A leucine set among the alanines and threonines of a helix was the landmark of this site on a P-II family nitrogen regulatory protein from Maricaulis. The binder was a helical miniprotein of 87 residues, and each round tested a mutation on the working design, meaning the best version up to that point. All structures and binding outcomes here were computed, and none was measured.

Target sequence: MTGWKTCLRVELEVDAVQVDQVETRIEALGVTGWIVLSAHSGRSADGRWSRAGQVTASGRRMLVVFTITTALAETIRDALQDEMVRLNGEIVTYPVMTP

Starting binder: SKRKATIKDLEELIKALEEGESAEAIKNKAKAILESAGGLADQEVQAIRNFGKSLDKDPEIPKGSKEQKIRIRLLKAILREKEEEEQ

The predicted pose of the binder on its target:
Amino acid sequence: MTGWKTCLRVELEVDAVQVDQVETRIEALGVTGWIVLSAHSGRSADGRWSRAGQVTASGRRMLVVFTITTALAETIRDALQDEMVRLNGEIVTYPVMTP
Amino acid sequence: SKRKATIKDLEELIKALEEGESAEAIKNKAKAILESAGGLADQEVQAIRNFGKSLDKDPEIPKGSKEQKIRIRLLKAILREKEEEEQ
């Protein structure tokens, strides 16, 4: 009987121009599926803003979201952490249950 | 068993990477694992497949490099999981 298992949910926050690079990297690490979300608006700790209703293609902040198995989690987090620093991005992870 | 064969093939692939064998030898070992595919989760299969594909684009991964270390760690994590399942 199939039960729920613990996995790691990963959120990568990057600029829109960097999404292709991030998608290529996570695919190479074995990530099989993800979604890309465009931030409607927000505020960084250093005070930057993305306002609703303004036309902006460059500099738009994006969130790349996916789930990984716990077996691969530490390796993938370590590989992505250095890349996020280099890209001035953010990485957040949290445990989830999946079927 | 398919899992036992996969464990052996993973050990050989890891050793090949650690010893700095050619990209072609490494790709062939990765293909052998994927052809048997015993007991591998989808993300594990994809990691091994994409590792093999990355060698087509960049066949020289220097011994001791950060990229080599990441790949070895990934394969060792898969190996440890399969060894635990076998016990």

## Round 1: L74F

What happened to predicted binding with L74F was that it went down. The mutation replaced a leucine in the binder's helix 4 with a larger, rigid aromatic ring. Neither the starting design nor the mutant could be placed reliably on the target, so there were no contacts to explain the drop. L74 stayed.

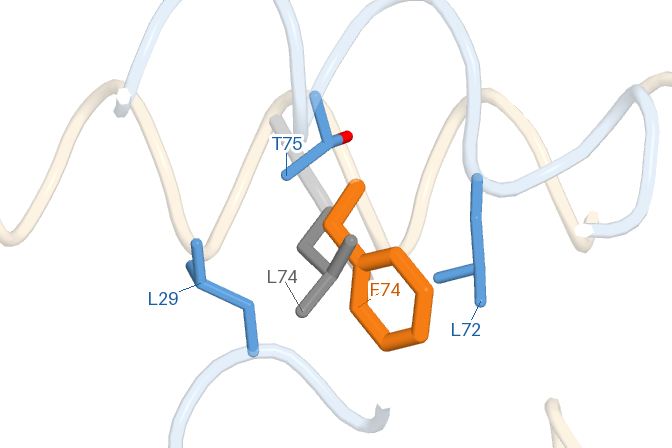
L74F near target L29, L72 and T75, with the old side chain in gray, the new one in orange and target residues in blue. Dashes in these pictures mark polar contacts in a single prediction; the description keeps to bonds found in a majority of the models.

## Round 2: A47Q

The way I read the prediction, A47Q was a loss for binding. A small alanine in the binder's helix 3 became a long, polar glutamine. The binding mode was uncertain both before and after, which left the cause open, and the mutation was dropped.

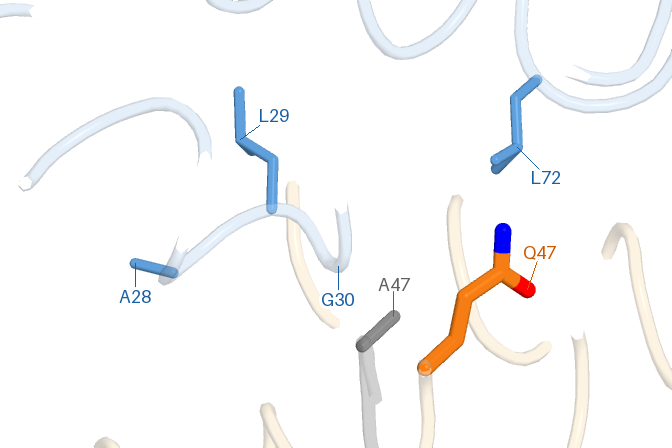
A47Q with target A28, L29, G30 and L72.

## Round 3: K66L

As for K66L, the binder ended up binding worse in the model. This traded a positive charge in its helix 4 for a hydrophobic side chain. Again there was no trustworthy complex to interpret, and the starting sequence remained the working design.

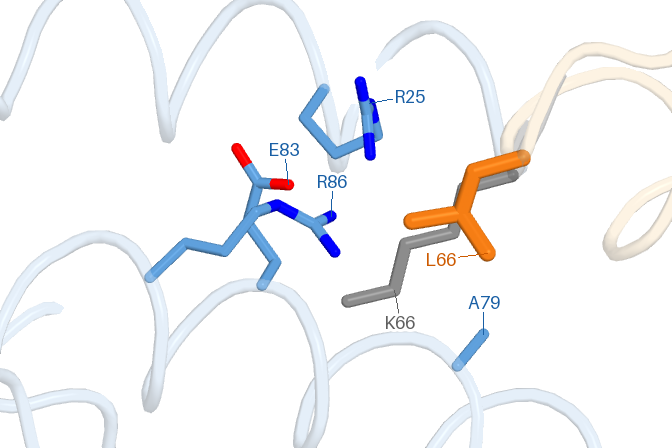
K66L with target R25, A79, E83 and R86, the old binder overlaid on the new pose.

## Round 4: R71M

R71M raised the binder's predicted potency at binding the target. With this helix 4 arginine replaced by a neutral methionine, the binder took up a defined position on the target, although M71 itself made no lasting contact. The benefit was presumably indirect, perhaps through how the binder's own helices fitted together. R71M went into the working design.

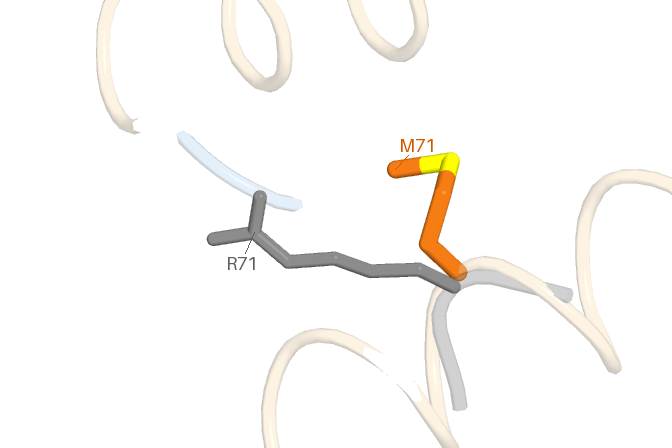
R71M, with no target residue near enough to be drawn.

## Round 5: E81P

When E81P was applied, modelled contact with the target weakened sharply. E81, late in the binder's helix 4, had rested against target A71, and with proline there the complex could no longer be placed with confidence. Proline lacks the backbone NH that a helix needs for its hydrogen bonds, so it may have distorted the helix as well as removing the glutamate. E81 was retained.

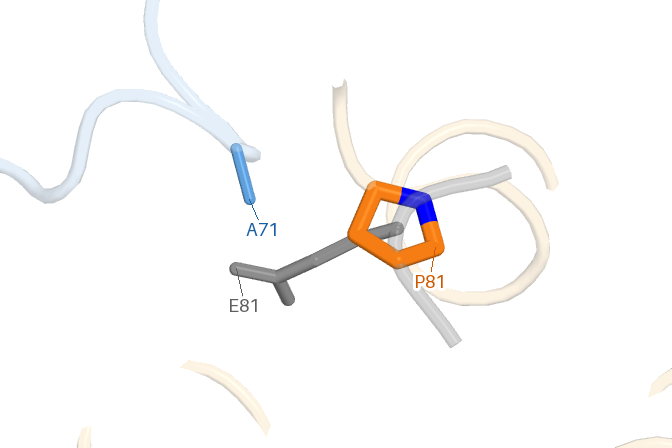
E81P beside target A71.

## Round 6: Q43F

With Q43F, predicted binding went down a long way. Q43, in the binder's helix 3, had lain against target G30 and I68 while hydrogen bonding to the backbone of T67 and T69. The phenylalanine version had no dependable binding mode.

Backbone groups at the edge of a strand or in a loop need polar partners when a binder covers them. A glutamine amide can both donate and accept hydrogen bonds, whereas a phenyl ring offers no equivalent and takes more room. That probably explained the loss, and the mutation was discarded.

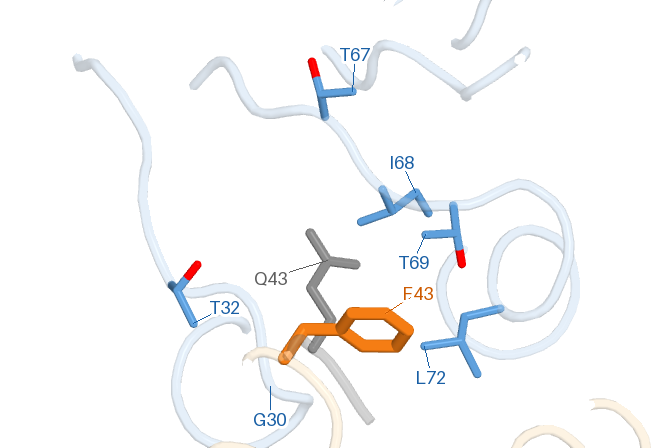
Q43F among target G30, T32, T67, I68, T69 and L72.

## Round 7: A47L

To my eye, A47L was a large gain for predicted binding. The helix 3 alanine had only grazed target A28, L29 and G30, while leucine reached far enough to sit firmly against L29. Nearby, binder Q43 picked up contact with target L72 and gave up its hydrogen bond to the T67 backbone, and binder E44 came away from L72.

The likely reason was that a nonpolar side chain now covered a hydrophobic spot that alanine had left underfilled. Glutamine had not helped here in round 2, which suggests that length alone was not enough, though that test predated R71M. A47L was carried forward.

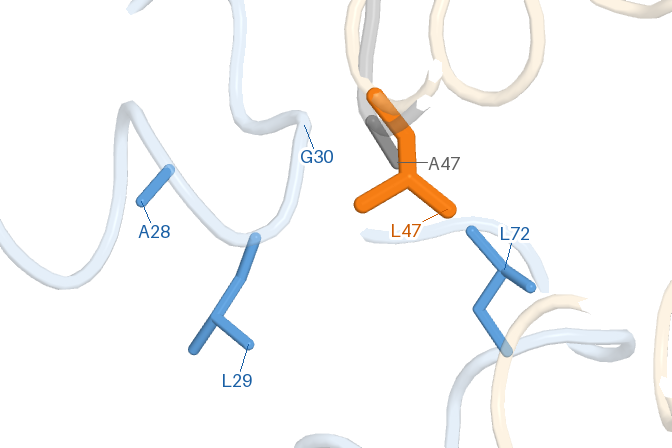
A47L with target A28, L29, G30 and L72.

## Round 8: E81F

As for E81F, the binder came out with poorer computed binding. The ring kept the glutamate's contact with target A71 and added T70. The rest of the interface shifted too: binder Q43 regained the T67 backbone hydrogen bond and lost touch with target L72, which binder L47 now reached.

Touching more of the target from position 81 did not pay. This end of helix 4 may suit a polar side chain, or the ring may have nudged the binder out of its better seating. The working design kept E81.

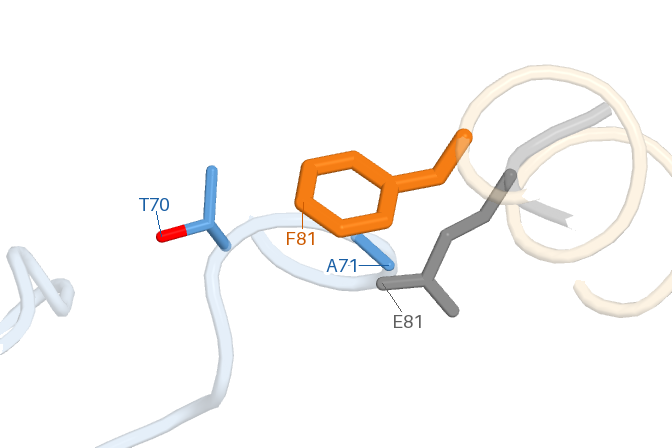
E81F next to target T70 and A71.

## Round 9: Q43T

Q43T rendered the binder far less potent at binding the target, according to the prediction. In the working design, Q43 was nestled among target G30, I68, T69 and L72, with a hydrogen bond to the T69 backbone. With threonine, the model no longer settled on a reliable complex.

Threonine is polar but short, and its branched side chain is less comfortable in a helix. Taken with Q43F, this suggested that the position needed reach as well as hydrogen bonding. Q43 stayed.

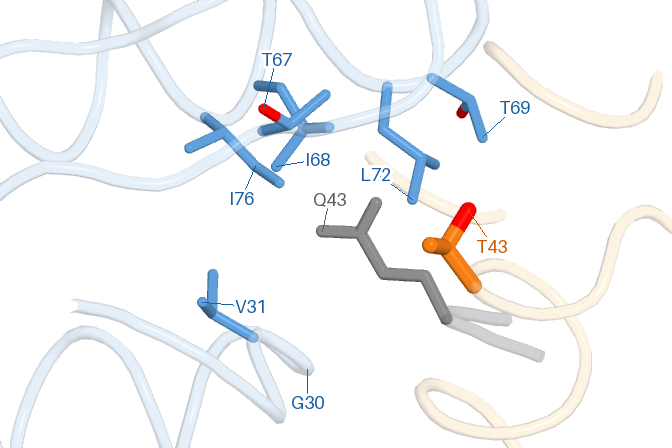
Q43T among target G30, V31, T67, I68, T69, L72 and I76.

## Round 10: I70L

Once I70L was applied, predicted contact with the target strengthened. Both isoleucine and leucine at this helix 4 position leaned on target A79. Elsewhere, binder Q43 gained a hydrogen bond to the backbone of target L29, and binder K66 came close to the similarly charged target R86.

The two side chains are the same size, but leucine branches farther from the backbone and favors helices more. I suspect that it seated helix 4 better and let Q43 make its new bond. I70L joined R71M and A47L in the working design.

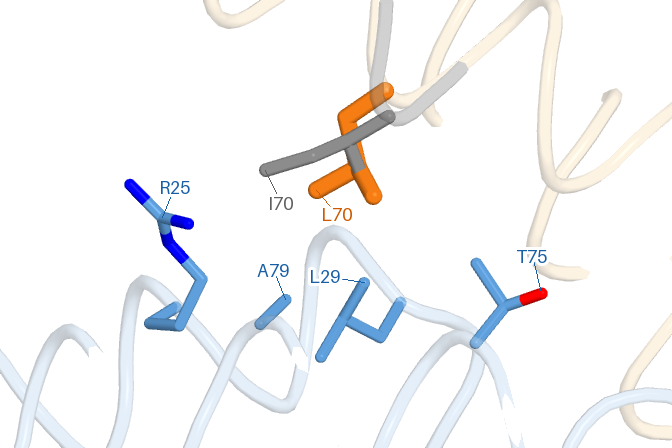
I70L with target R25, L29, T75 and A79.

## Round 11: I78T

What happened with I78T was that computed binding fell. I78, in the binder's helix 4, had pressed against target L72, and threonine only brushed it. Threonine keeps the branching of isoleucine but is smaller and carries a hydroxyl, so it probably gave the leucine poorer nonpolar cover. The mutation was not kept.

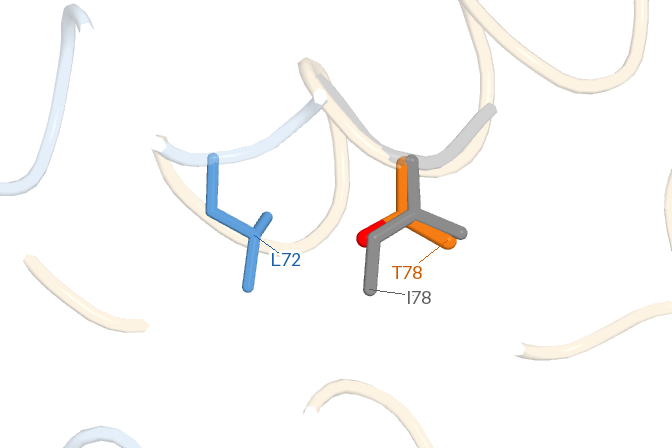
I78T beside target L72.

## Round 12: R73K

The way I see it, R73K was a non-event for predicted binding. R73, in the binder's helix 4, had lain along target T75 and formed a salt bridge with D78. Lysine kept the charge but lost the bridge and made only glancing contact with T75. Binder K66 also moved away from target R86, which could have offset a small loss. The working design was unchanged.

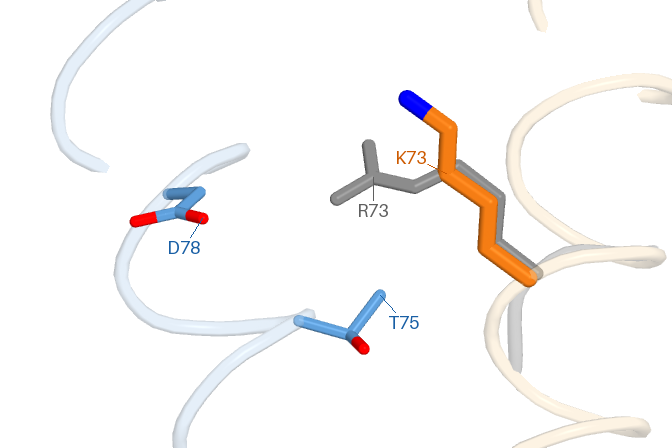
R73K with target T75 and D78.

## Round 13: R73Q

As for R73Q, the binder was predicted to bind about as well as before. Glutamine removed the charge altogether, made no salt bridge with target D78 and just skimmed T75. This time no other contact changed, which made a cleaner case that the bridge added little. Surface ion pairs often contribute little because water solvates both partners well. R73 remained in place.

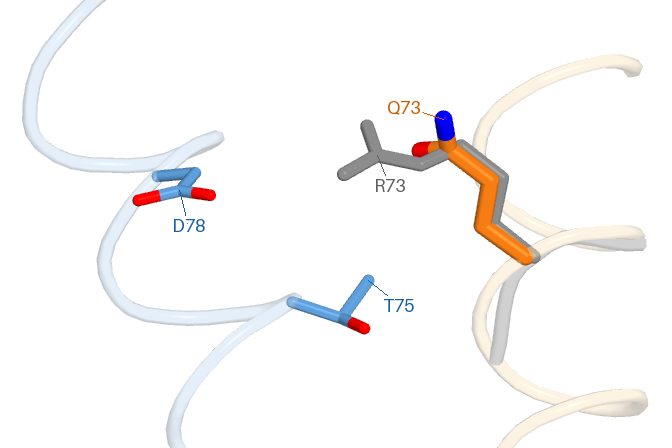
R73Q with target T75 and D78.

## Round 14: E81L

E81L left the binder much less potent at binding the target in the model. Leucine still touched target A71, as glutamate had, but contacts changed farther away. Binder Q43 swapped its hydrogen bond to the target's L29 backbone for one to T67, and both Q43 and binder L74 lost their hold on target L72.

As with E81F, a hydrophobic residue here came with a reseating that took Q43 off L72. That may account for the loss, although the contact with A71 did not reveal why glutamate did better. E81 was kept.

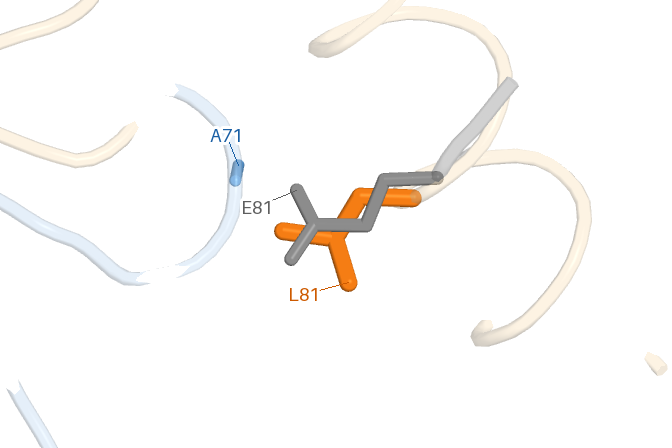
E81L beside target A71.

## Round 15: A5S

When A5S was applied, modelled contact with the target persisted essentially unchanged. The position was in the binder's helix 1, and neither alanine nor serine engaged the target consistently. An added hydroxyl away from the interface apparently made little difference, and the working design kept A5.

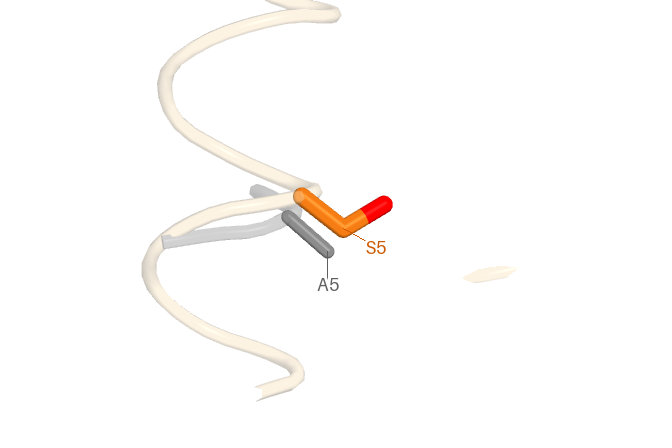
A5S, with no target residue close enough to appear.

## Round 16: K66E

With K66E, predicted binding stayed put. K66 in the binder's helix 4 had been near target R86, so reversing its charge removed a possible repulsion. The glutamate formed no stable contact with R86 or any other target residue, however, and I infer that the repulsion had been mild. Since leucine had not helped here either, there was no reason to replace K66.

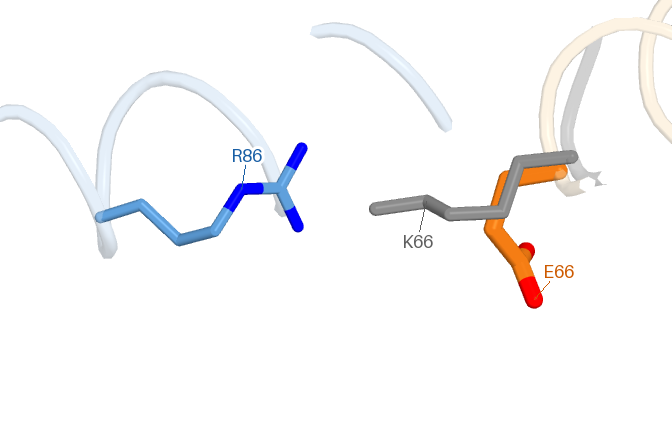
K66E near target R86.

## Round 17: Q43E

As I read it, Q43E was a loss for predicted binding. Glutamate still touched target I68 and T69, added T70, and hydrogen bonded to the side chains and backbone of both threonines. It gave up the bond to the L29 backbone and the contacts with G30 and L72. Around it, binder E44 met target T70, L47 met L72 and L70 met L29, while K66 left target R86 and the salt bridge from R73 to target D78 broke.

Glutamate has the reach of glutamine, which may be why the complex stayed well defined, as it had not with threonine. But a carboxylate cannot donate a hydrogen bond to a backbone carbonyl, and its charge is costly to bury. The new bonds seemingly failed to make up for that, and Q43 was retained.

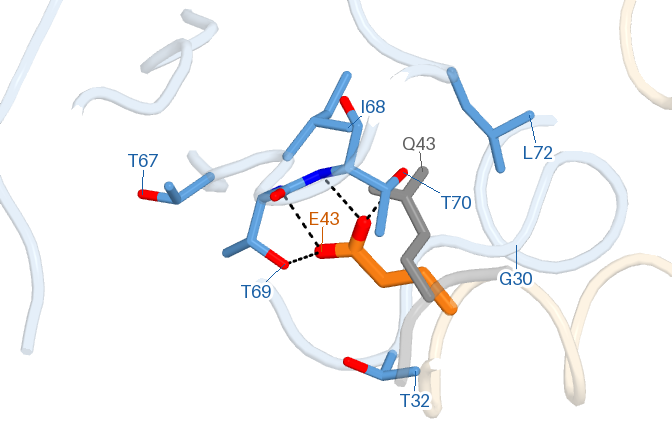
Q43E among target G30, T32, T67, I68, T69, T70 and L72.

## Round 18: L70A

As for L70A, the binder ended up with much worse predicted binding. Leucine at this helix 4 position had rested on target A79, whereas alanine made no sustained contact with the target. Binder K66 also drew away from target R86. Alanine is an excellent helix former, so the loss pointed to missing hydrophobic bulk rather than a weaker helix. L70 stayed.

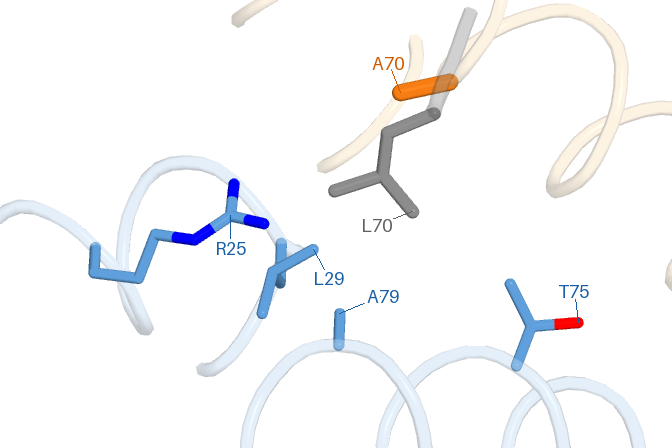
L70A with target R25, L29, T75 and A79.

## The resulting design and its target

The best design overall was the one from round 10, carrying R71M, A47L and I70L. It had a confidently modelled interface and was predicted to bind far better than the start.

Final binder: SKRKATIKDLEELIKALEEGESAEAIKNKAKAILESAGGLADQEVQLIRNFGKSLDKDPEIPKGSKEQKLMIRLLKAILREKEEEEQ

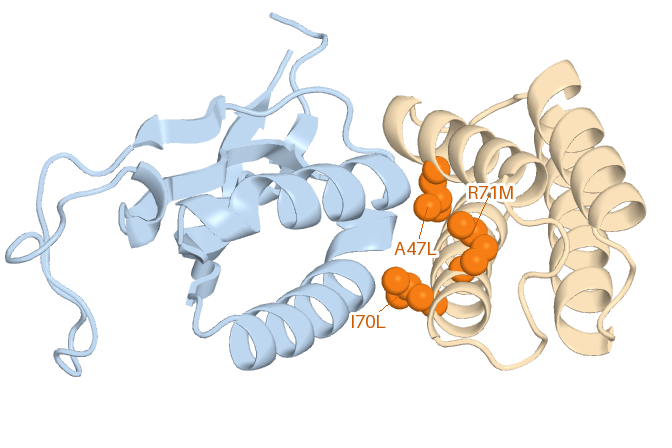
The whole final complex, with the target in pale blue, the binder in pale orange and the side chains that differ from the start as orange spheres.

The predictions favored a binder that covered the target's hydrophobic patch with aliphatic side chains: L47 on target L29, L70 on target A79, I78 on target L72, and L74 across target L72 and T75. Leucine beat alanine at 47 and both isoleucine and alanine at 70, and isoleucine beat threonine at 78. Phenylalanine did not help at 74, though it was tested only before the binder had a defined pose.

Beside that patch, they favored a long, neutral amide at binder position 43, bonding to the backbone of target L29 and T69. An aromatic, a short polar and an acidic replacement all did worse. Binder Q46 against target G30 and T32, and binder N50 bonded to the backbone of target E27, completed this side of the interface but were never varied.

The model also preferred methionine to arginine at binder position 71, despite the lack of direct contact, and glutamate at 81, where proline and large hydrophobic residues were the things to avoid. Charge pairing with target D78 and R86 mattered little to predicted binding compared with nonpolar fit and the glutamine's backbone hydrogen bonds.